Side-chain choices in a minibinder for a fungal tautomerase-like protein

The starting design is an 85-residue minibinder that lays one of its strands along a loop of its target, a tautomerase cis-CaaD-like domain-containing protein from sordariomyceta.

Target sequence, possibly one domain of the protein: MPFYDVQHSLSLTNSQRASLAKDLTTLHATSFNAPTIFVNVKFTPNPQNEGYFVGGEHRPSTNRVFVHVRSGKGRGDEAFAKLAADVEKVWDRVVGRGQEDAGAGHLKVLHAVFIVPGITAREQGFAIPLAGEEAAWLKNSLGTFKKRADAGEEDMKTLMTDLDARPELMK

Starting design: GTKTVNLTVSLYDAKGKKLSETTITAEVEVDEDDDDNDWKTVKVTVELPDGELVTVEAAIILNAPGVGGWVIVNDDYAAQVDLQN

Backbone model:
């Protein structure tokens, strides 16, 4: 956890999806001192925006991101408000929304970012730690991470590289 | 390699009015490990009402008709690009 569900009516190129996934992962990992392999991003196309209503009216085009995250110590309303604004900035940069003309440029608008509280998860065969216990959990799990990385698991190799480069994650 | 696909391209003005619909063929780059759920980029040439031709990129999922999306052509036009099967 977290989980970013990017629901979109805009056609996103392979390059745009790769950039969004990378930049959202980096944004979350740096904002909350999280390893990258625990940040999940999914693209959910809804090309005619079927079934999506705003103000009681169907909208033929909108884009939105649902951010499923755990709240907890050090992760309050201000941090999540900033995260939502920063998600919007990542979207705008990647899809090229800035000084775009009014006309068809409205199709690039990220209509909403919803921060949704998550309760818990299991990831990579682990029960995720309680809020505030992340650093201790990483330290206590290092032997398991290394063993699985040495056995060839790509996500565990990525995790070990992350932990080596970012020692603050285990403080 | 490449794969040939048939696409429905529907042109709209900036206010969402449908102006035209056509079927085109396009080439899609594939590798041998791709499956039916992989996203693919396709180049589409759209003819505007004044006769100007504009080439845009769209994303599709092979073997998943009805999965496409809005593609911005310019300030005044957009297209819906959809895979036919």
């Amino acid at each position: 956890m977290p989980f970013y569900d990017v629901q979109h009516s805009l056609s996103l190129t392979n390059s745009q999806r790769a950039s969004l996934a990378k930049d959202l992962t980096t944004l979350h990992a740096t904002s909350f001192n999280a390893p990258t392999i625990f940040v999940n991003v999914k693209f959910t196309p809804n090309p005619q925006n079927e079934g999506y209503f705003v103000g009681g009216e169907h909208r033929p085009s909108t884009n939105r991101v649902f951010v499923h995250v755990r709240s907890g110590k050090g992760r309050g309303d201000e941090a999540f408000a900033k995260l939502a604004a920063d998600v919007e900035k990542v979207w705008d940069r990647v899809v090229g929304r800035g000084q775009e003309d009014a006309g068809a440029g409205h199709l690039k608008v990220l209509h909403a970012v919803f921060i949704v509280p998550g309760i818990t998860a299991r990831e990579q065969g682990f029960a995720i730690p309680l809020a505030g216990e992340e650093a201790a959990w990483l330290k206590n799990s290092l032997g398991t991470f290394k063993k699985r990385a040495d056995a060839g698991e790509e996500d565990m190799k990525t995790l070990m590289t992350d932990l080596d480069a970012r020692p603050e994650l285990m403080k | 390699g490449t794969k040939t696909v048939n696409l429905t391209v529907s042109l709209y003005d900036a206010k969402g009015k449908k102006l035209s619909e056509t079927t085109i063929t396009a080439e899609v780059e594939v590798d041998e490990d791709d499956d039916d759920n992989d996203w693919k980029t396709v180049k589409v040439t759209v003819e505007l009402p004044d006769g100007e031709l504009v080439t845009v990129e769209a994303a599709i999922i092979l073997n998943a008709p009805g999965v496409g999306g809005w593609v911005i052509v310019n300030d005044d036009y957009a297209a819906q690009v959809d895979l036919q099967n």

All structures and effects on binding described here are computed by a prediction model, not measured.

On the binder's fifth strand, Trp70 forms backbone-to-backbone hydrogen bonds with target Ser9 and Ser11. It also rests against target Ser9, Ser61 and Leu107 and hydrogen-bonds to the backbone of Pro60. The backbone of binder Ala59 bonds to Ser11 too.

Binder Trp39 lies against target Arg17 and Pro45, binder Val67 also meets Pro45, and binder Gln80 hydrogen-bonds to the backbone of target Pro47. Around a target helix, binder Ile72 touches Leu107 and Lys108, binder Asp75 pairs backbones with Ala104, and binder Ala14 sits against the preceding Gly103. Each round makes one mutation in the best design so far.

Round 1. Problem: What does W70Y, on the fifth strand, do? Solution: Predicted affinity decreases sharply. Tryptophan reached target Ser9, Pro60, Ser61 and Leu107, whereas the tyrosine variant cannot be placed reliably. A single ring may be unable to cover the same surface.

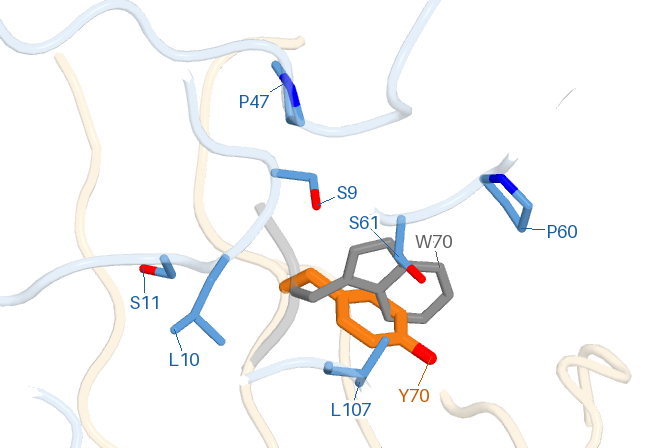
W70Y laid onto the earlier pose, with the old side chain gray, the new one orange and target residues, including Ser9, Ser61 and Leu107, blue. Each close-up shows one of several predicted models, with close polar atoms joined by dashes; the description keeps to bonds found in a majority of the models.

Round 2. Problem: How does the loop mutation A14F fare? Solution: It comes out far behind in the prediction. Alanine sat against target Gly103, and with phenylalanine no dependable arrangement emerges. Glycine allows a close approach, which probably leaves little room for a ring.

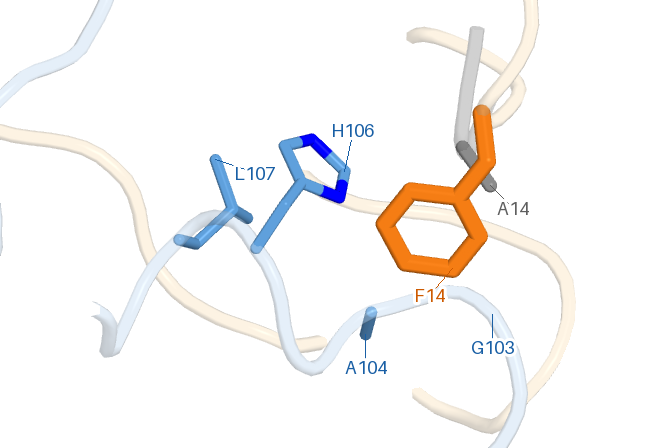
A14F with target Gly103, Ala104, His106 and Leu107.

Round 3. Problem: What follows from A78L, on the sixth strand? Solution: It is predicted to impair binding. Alanine only grazed target Ala104 and Leu107. Leucine might seem to suit these nonpolar neighbours, but the binder's placement becomes uncertain, perhaps because the gap is too narrow.

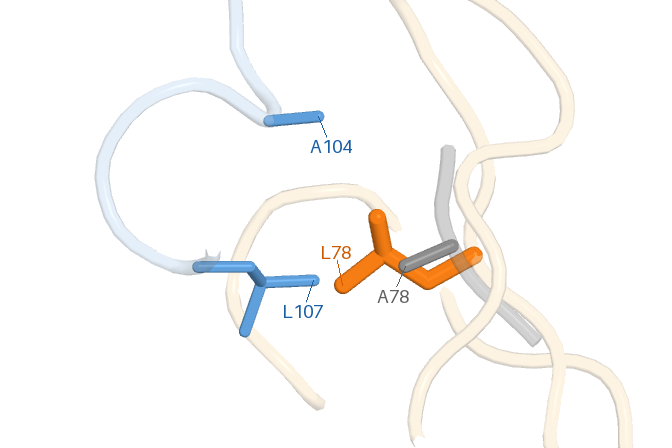
A78L with target Ala104 and Leu107.

Round 4. Problem: Does removing a charge from the fourth strand with E57Q matter? Solution: The modelled interface deteriorates greatly. Glutamate made only marginal contact with target Thr13, and the glutamine variant has no trustworthy pose. So slight a contact does not explain the loss.

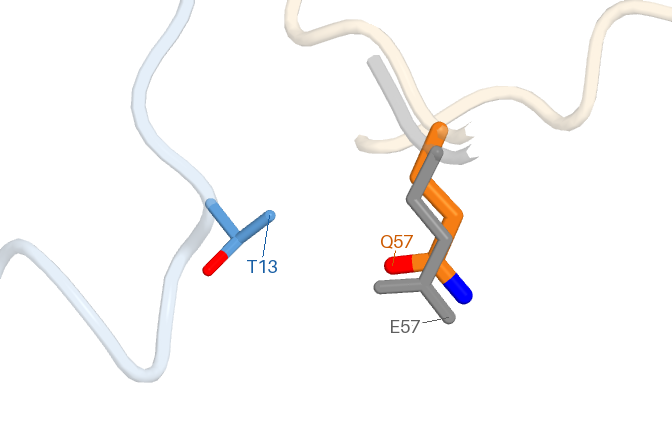
E57Q with target Thr13.

Round 5. Problem: What happens when A14R puts a long, charged residue in the loop? Solution: The predicted effect is strongly negative. Alanine's fit against target Gly103 gives way to an uncertain complex. Arginine and phenylalanine differ in chemistry but are both large, so size is the likely shared difficulty.

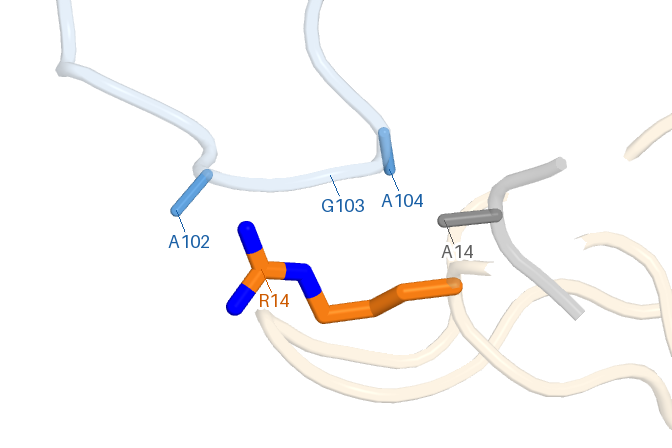
A14R with target Ala102, Gly103 and Ala104.

Round 6. Problem: How does N74Y, on the fifth strand, compare? Solution: It comes out behind in the prediction. Asparagine just brushed target Ala104, and the variant with the bulkier tyrosine cannot be positioned with confidence. The contacts leave the cause open.

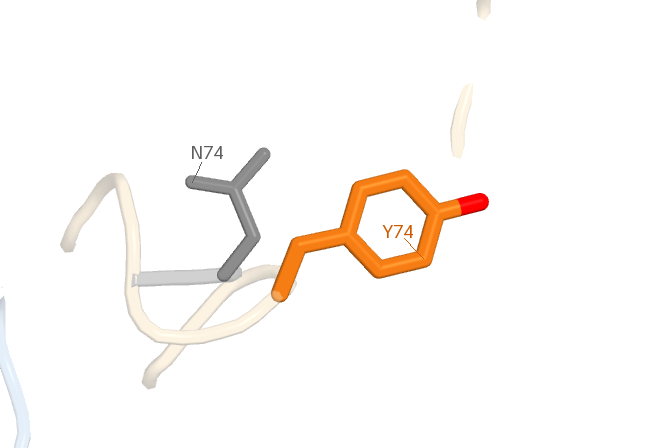
N74Y, with no target residue close enough to be drawn.

Round 7. Problem: What is the effect of Q80F, on the sixth strand? Solution: Predicted affinity decreases. Glutamine hydrogen-bonded to the backbone of target Pro47, while the new complex is too uncertain to read. Phenylalanine has no polar side-chain group, which may be a drawback here.

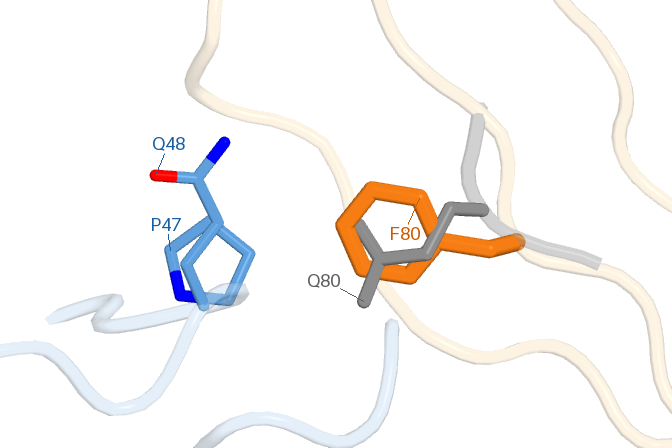
Q80F with target Pro47 and Gln48.

Round 8. Problem: What does W39K do on the third strand? Solution: It is predicted to impair binding severely. Tryptophan spread across target Arg17 and Pro45, and with lysine no convincing pose is found. Losing the flat ring and bringing a positive charge near Arg17 could both contribute.

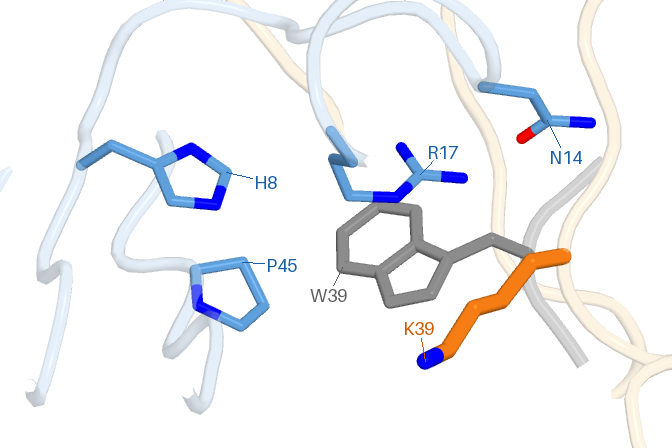
W39K laid onto the earlier pose, with target His8, Asn14, Arg17 and Pro45.

Round 9. Problem: Threonine is common in strands, so how does W70T fare? Solution: The modelled interface deteriorates badly, leaving the binder's position in doubt. Threonine could in principle keep the backbone bonds to target Ser9 and Ser11, but it is probably too short to replace tryptophan against Ser61 and Leu107.

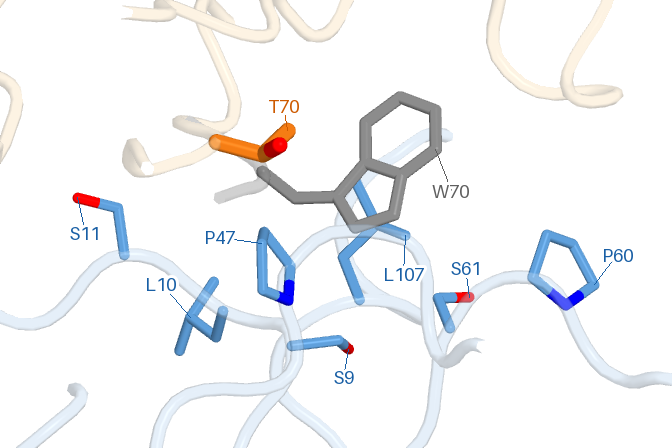
W70T laid onto the earlier pose, with target Ser9, Ser11, Ser61 and Leu107.

Round 10. Problem: What comes of D75E, which lengthens an acidic loop residue by one carbon? Solution: Predicted affinity decreases steeply. Aspartate paired its backbone with that of target Ala104, and the glutamate variant has no reliable placement. A backbone contact does not directly explain this, though aspartate may help shape the loop that presents it.

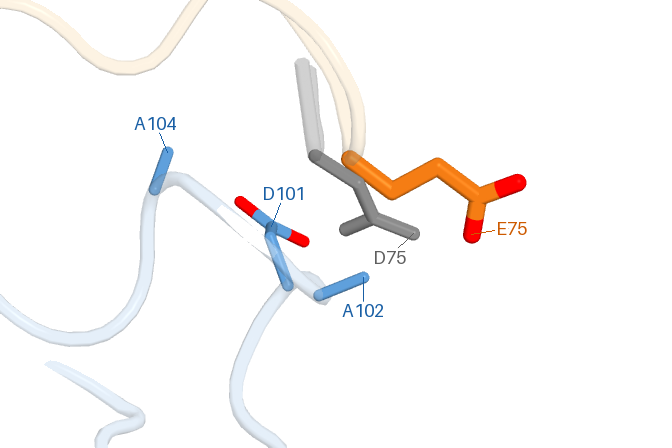
D75E with target Asp101, Ala102 and Ala104.

Round 11. Problem: What comes of I72V, which trims one carbon from a fifth-strand residue? Solution: Predicted affinity increases greatly, and this variant replaces the start as the best design so far. Valine keeps isoleucine's contacts with target Leu107 and Lys108 and adds Ala104. Elsewhere, the backbone of binder Trp39 gains a hydrogen bond to target Asn14. The smaller side chain, still branched and nonpolar, may let the strand settle closer to the target helix.

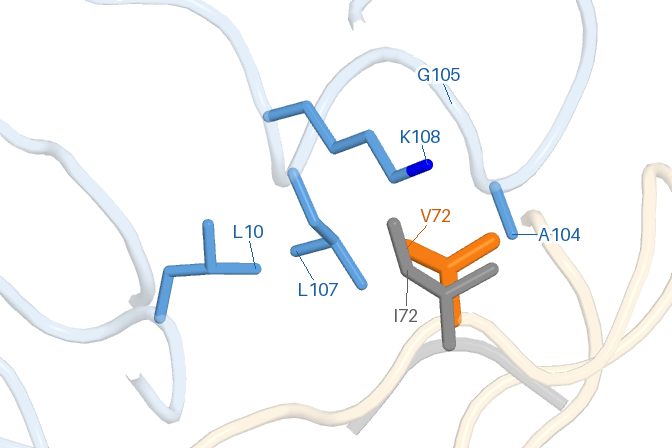
I72V with target Ala104, Gly105, Leu107 and Lys108.

Round 12. Problem: How does T41D, on the third strand, affect the design carrying Val72? Solution: The predicted effect is positive, and the mutation is kept. Threonine touched target Thr13 and hydrogen-bonded with both the side chain and backbone of Asn14. Aspartate rests against both residues but retains only the bond to the Asn14 backbone. Binder Glu57 now lies against Thr13 and Trp70 bonds to the backbone of target Pro47, while the bonds from binder Trp39 to Asn14 and Gln80 to target Gln48 disappear. Asn14 begins a target helix, where exposed backbone amides often favor a negative charge, and this may account for the gain.

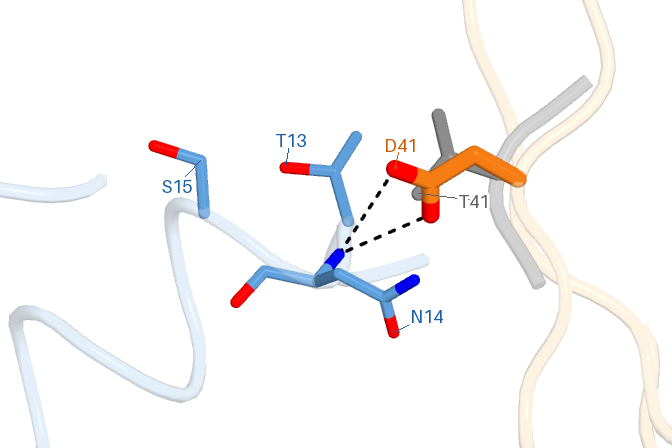
T41D with target Thr13, Asn14 and Ser15.

Round 13. Problem: With Val72 and Asp41 in place, what does Q80Y do? Solution: It comes out ahead in the prediction and is carried forward. Glutamine by now scarcely reached target Pro47, whereas tyrosine lies against Gln48. A ring with a hydroxyl may suit this polar neighbour. Phenylalanine was tried in a different background, however, so the hydroxyl cannot be given sole credit.

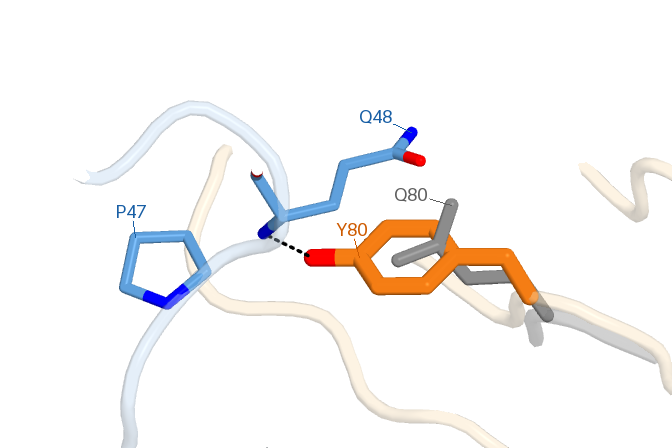
Q80Y with target Pro47 and Gln48.

Round 14. Problem: What happens when W39E makes this third-strand position acidic? Solution: The variant falls far behind in the prediction and is set aside. Tryptophan covered target His8, Arg17 and Pro45. Glutamate engages only Arg17, through packing, a backbone hydrogen bond and a salt bridge. Binder Val67 gains contact with target Pro47 and Tyr80 bonds to target Gln48, but binder Ala14 and Val72 lose touch with Ala104 and Gly105, respectively. Since both lysine and glutamate fare poorly, broad coverage seems to matter more here than charge.

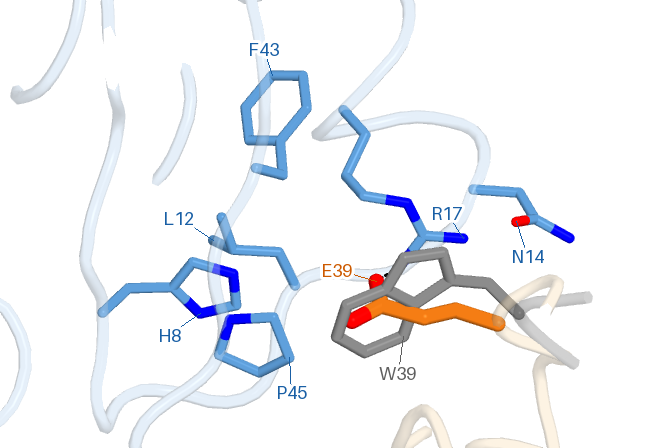
W39E with target His8, Arg17, Phe43 and Pro45.

Round 15. Problem: How does W70T fare alongside Asp41, Val72 and Tyr80? Solution: It is predicted to impair binding, so tryptophan stays. Threonine preserves the backbone bonds to target Ser9 and Ser11 but gives up the packing against Ser9, Ser61 and Leu107, and binder Val72 loses target Gly105. The setback is smaller than in round 9, possibly because the retained mutations help hold the binder in place.

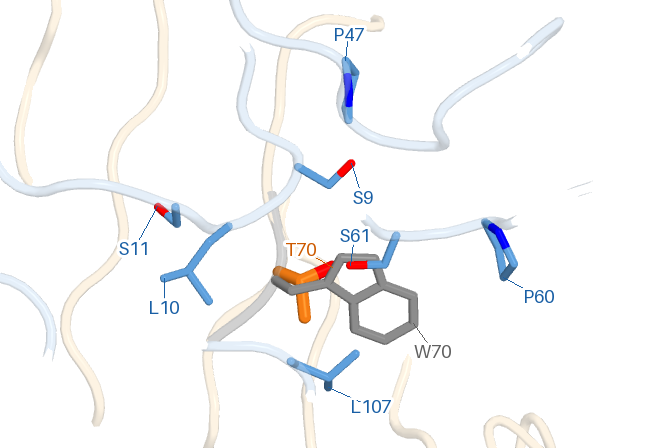
W70T with target Ser9, Ser11, Ser61 and Leu107.

The best design overall combines T41D, I72V and Q80Y. It comes out far ahead of the start in the prediction, and its interface is modelled with confidence.

Final design: GTKTVNLTVSLYDAKGKKLSETTITAEVEVDEDDDDNDWKDVKVTVELPDGELVTVEAAIILNAPGVGGWVVVNDDYAAYVDLQN

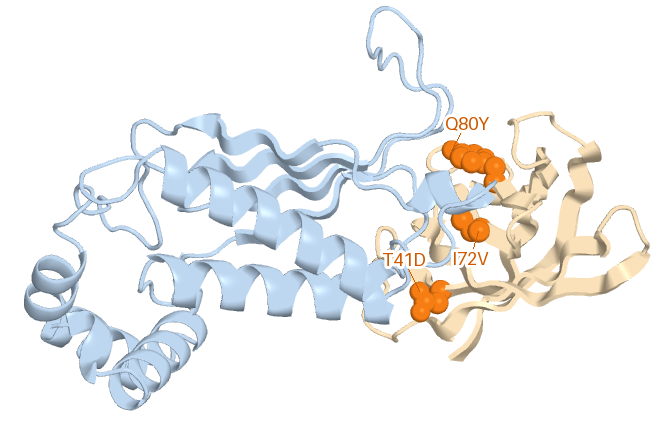
The final complex, with the target pale blue, the binder pale orange and the side chains changed by T41D, I72V and Q80Y as orange spheres.

For this target, the predictions favor a binder strand that pairs backbones with target Ser9 and Ser11, supported by two broad aromatic side chains. Binder Trp70 covers target Ser9, Ser61 and Leu107, and binder Trp39 covers target His8, Arg17 and Pro45. Around these, they favor a compact valine at binder position 72 against the helix bearing Ala104 to Lys108, aspartate at 41 beside target Asn14, and tyrosine at 80 against target Gln48.

The predictions argue against smaller replacements for either tryptophan, even one that gains a salt bridge, and against added bulk at binder Ala14, Asn74 or Ala78. Phenylalanine at 80 is disfavored, at least in the starting design. Binder Glu57 and Asp75 are best retained, since even conservative mutations there carry a large predicted cost.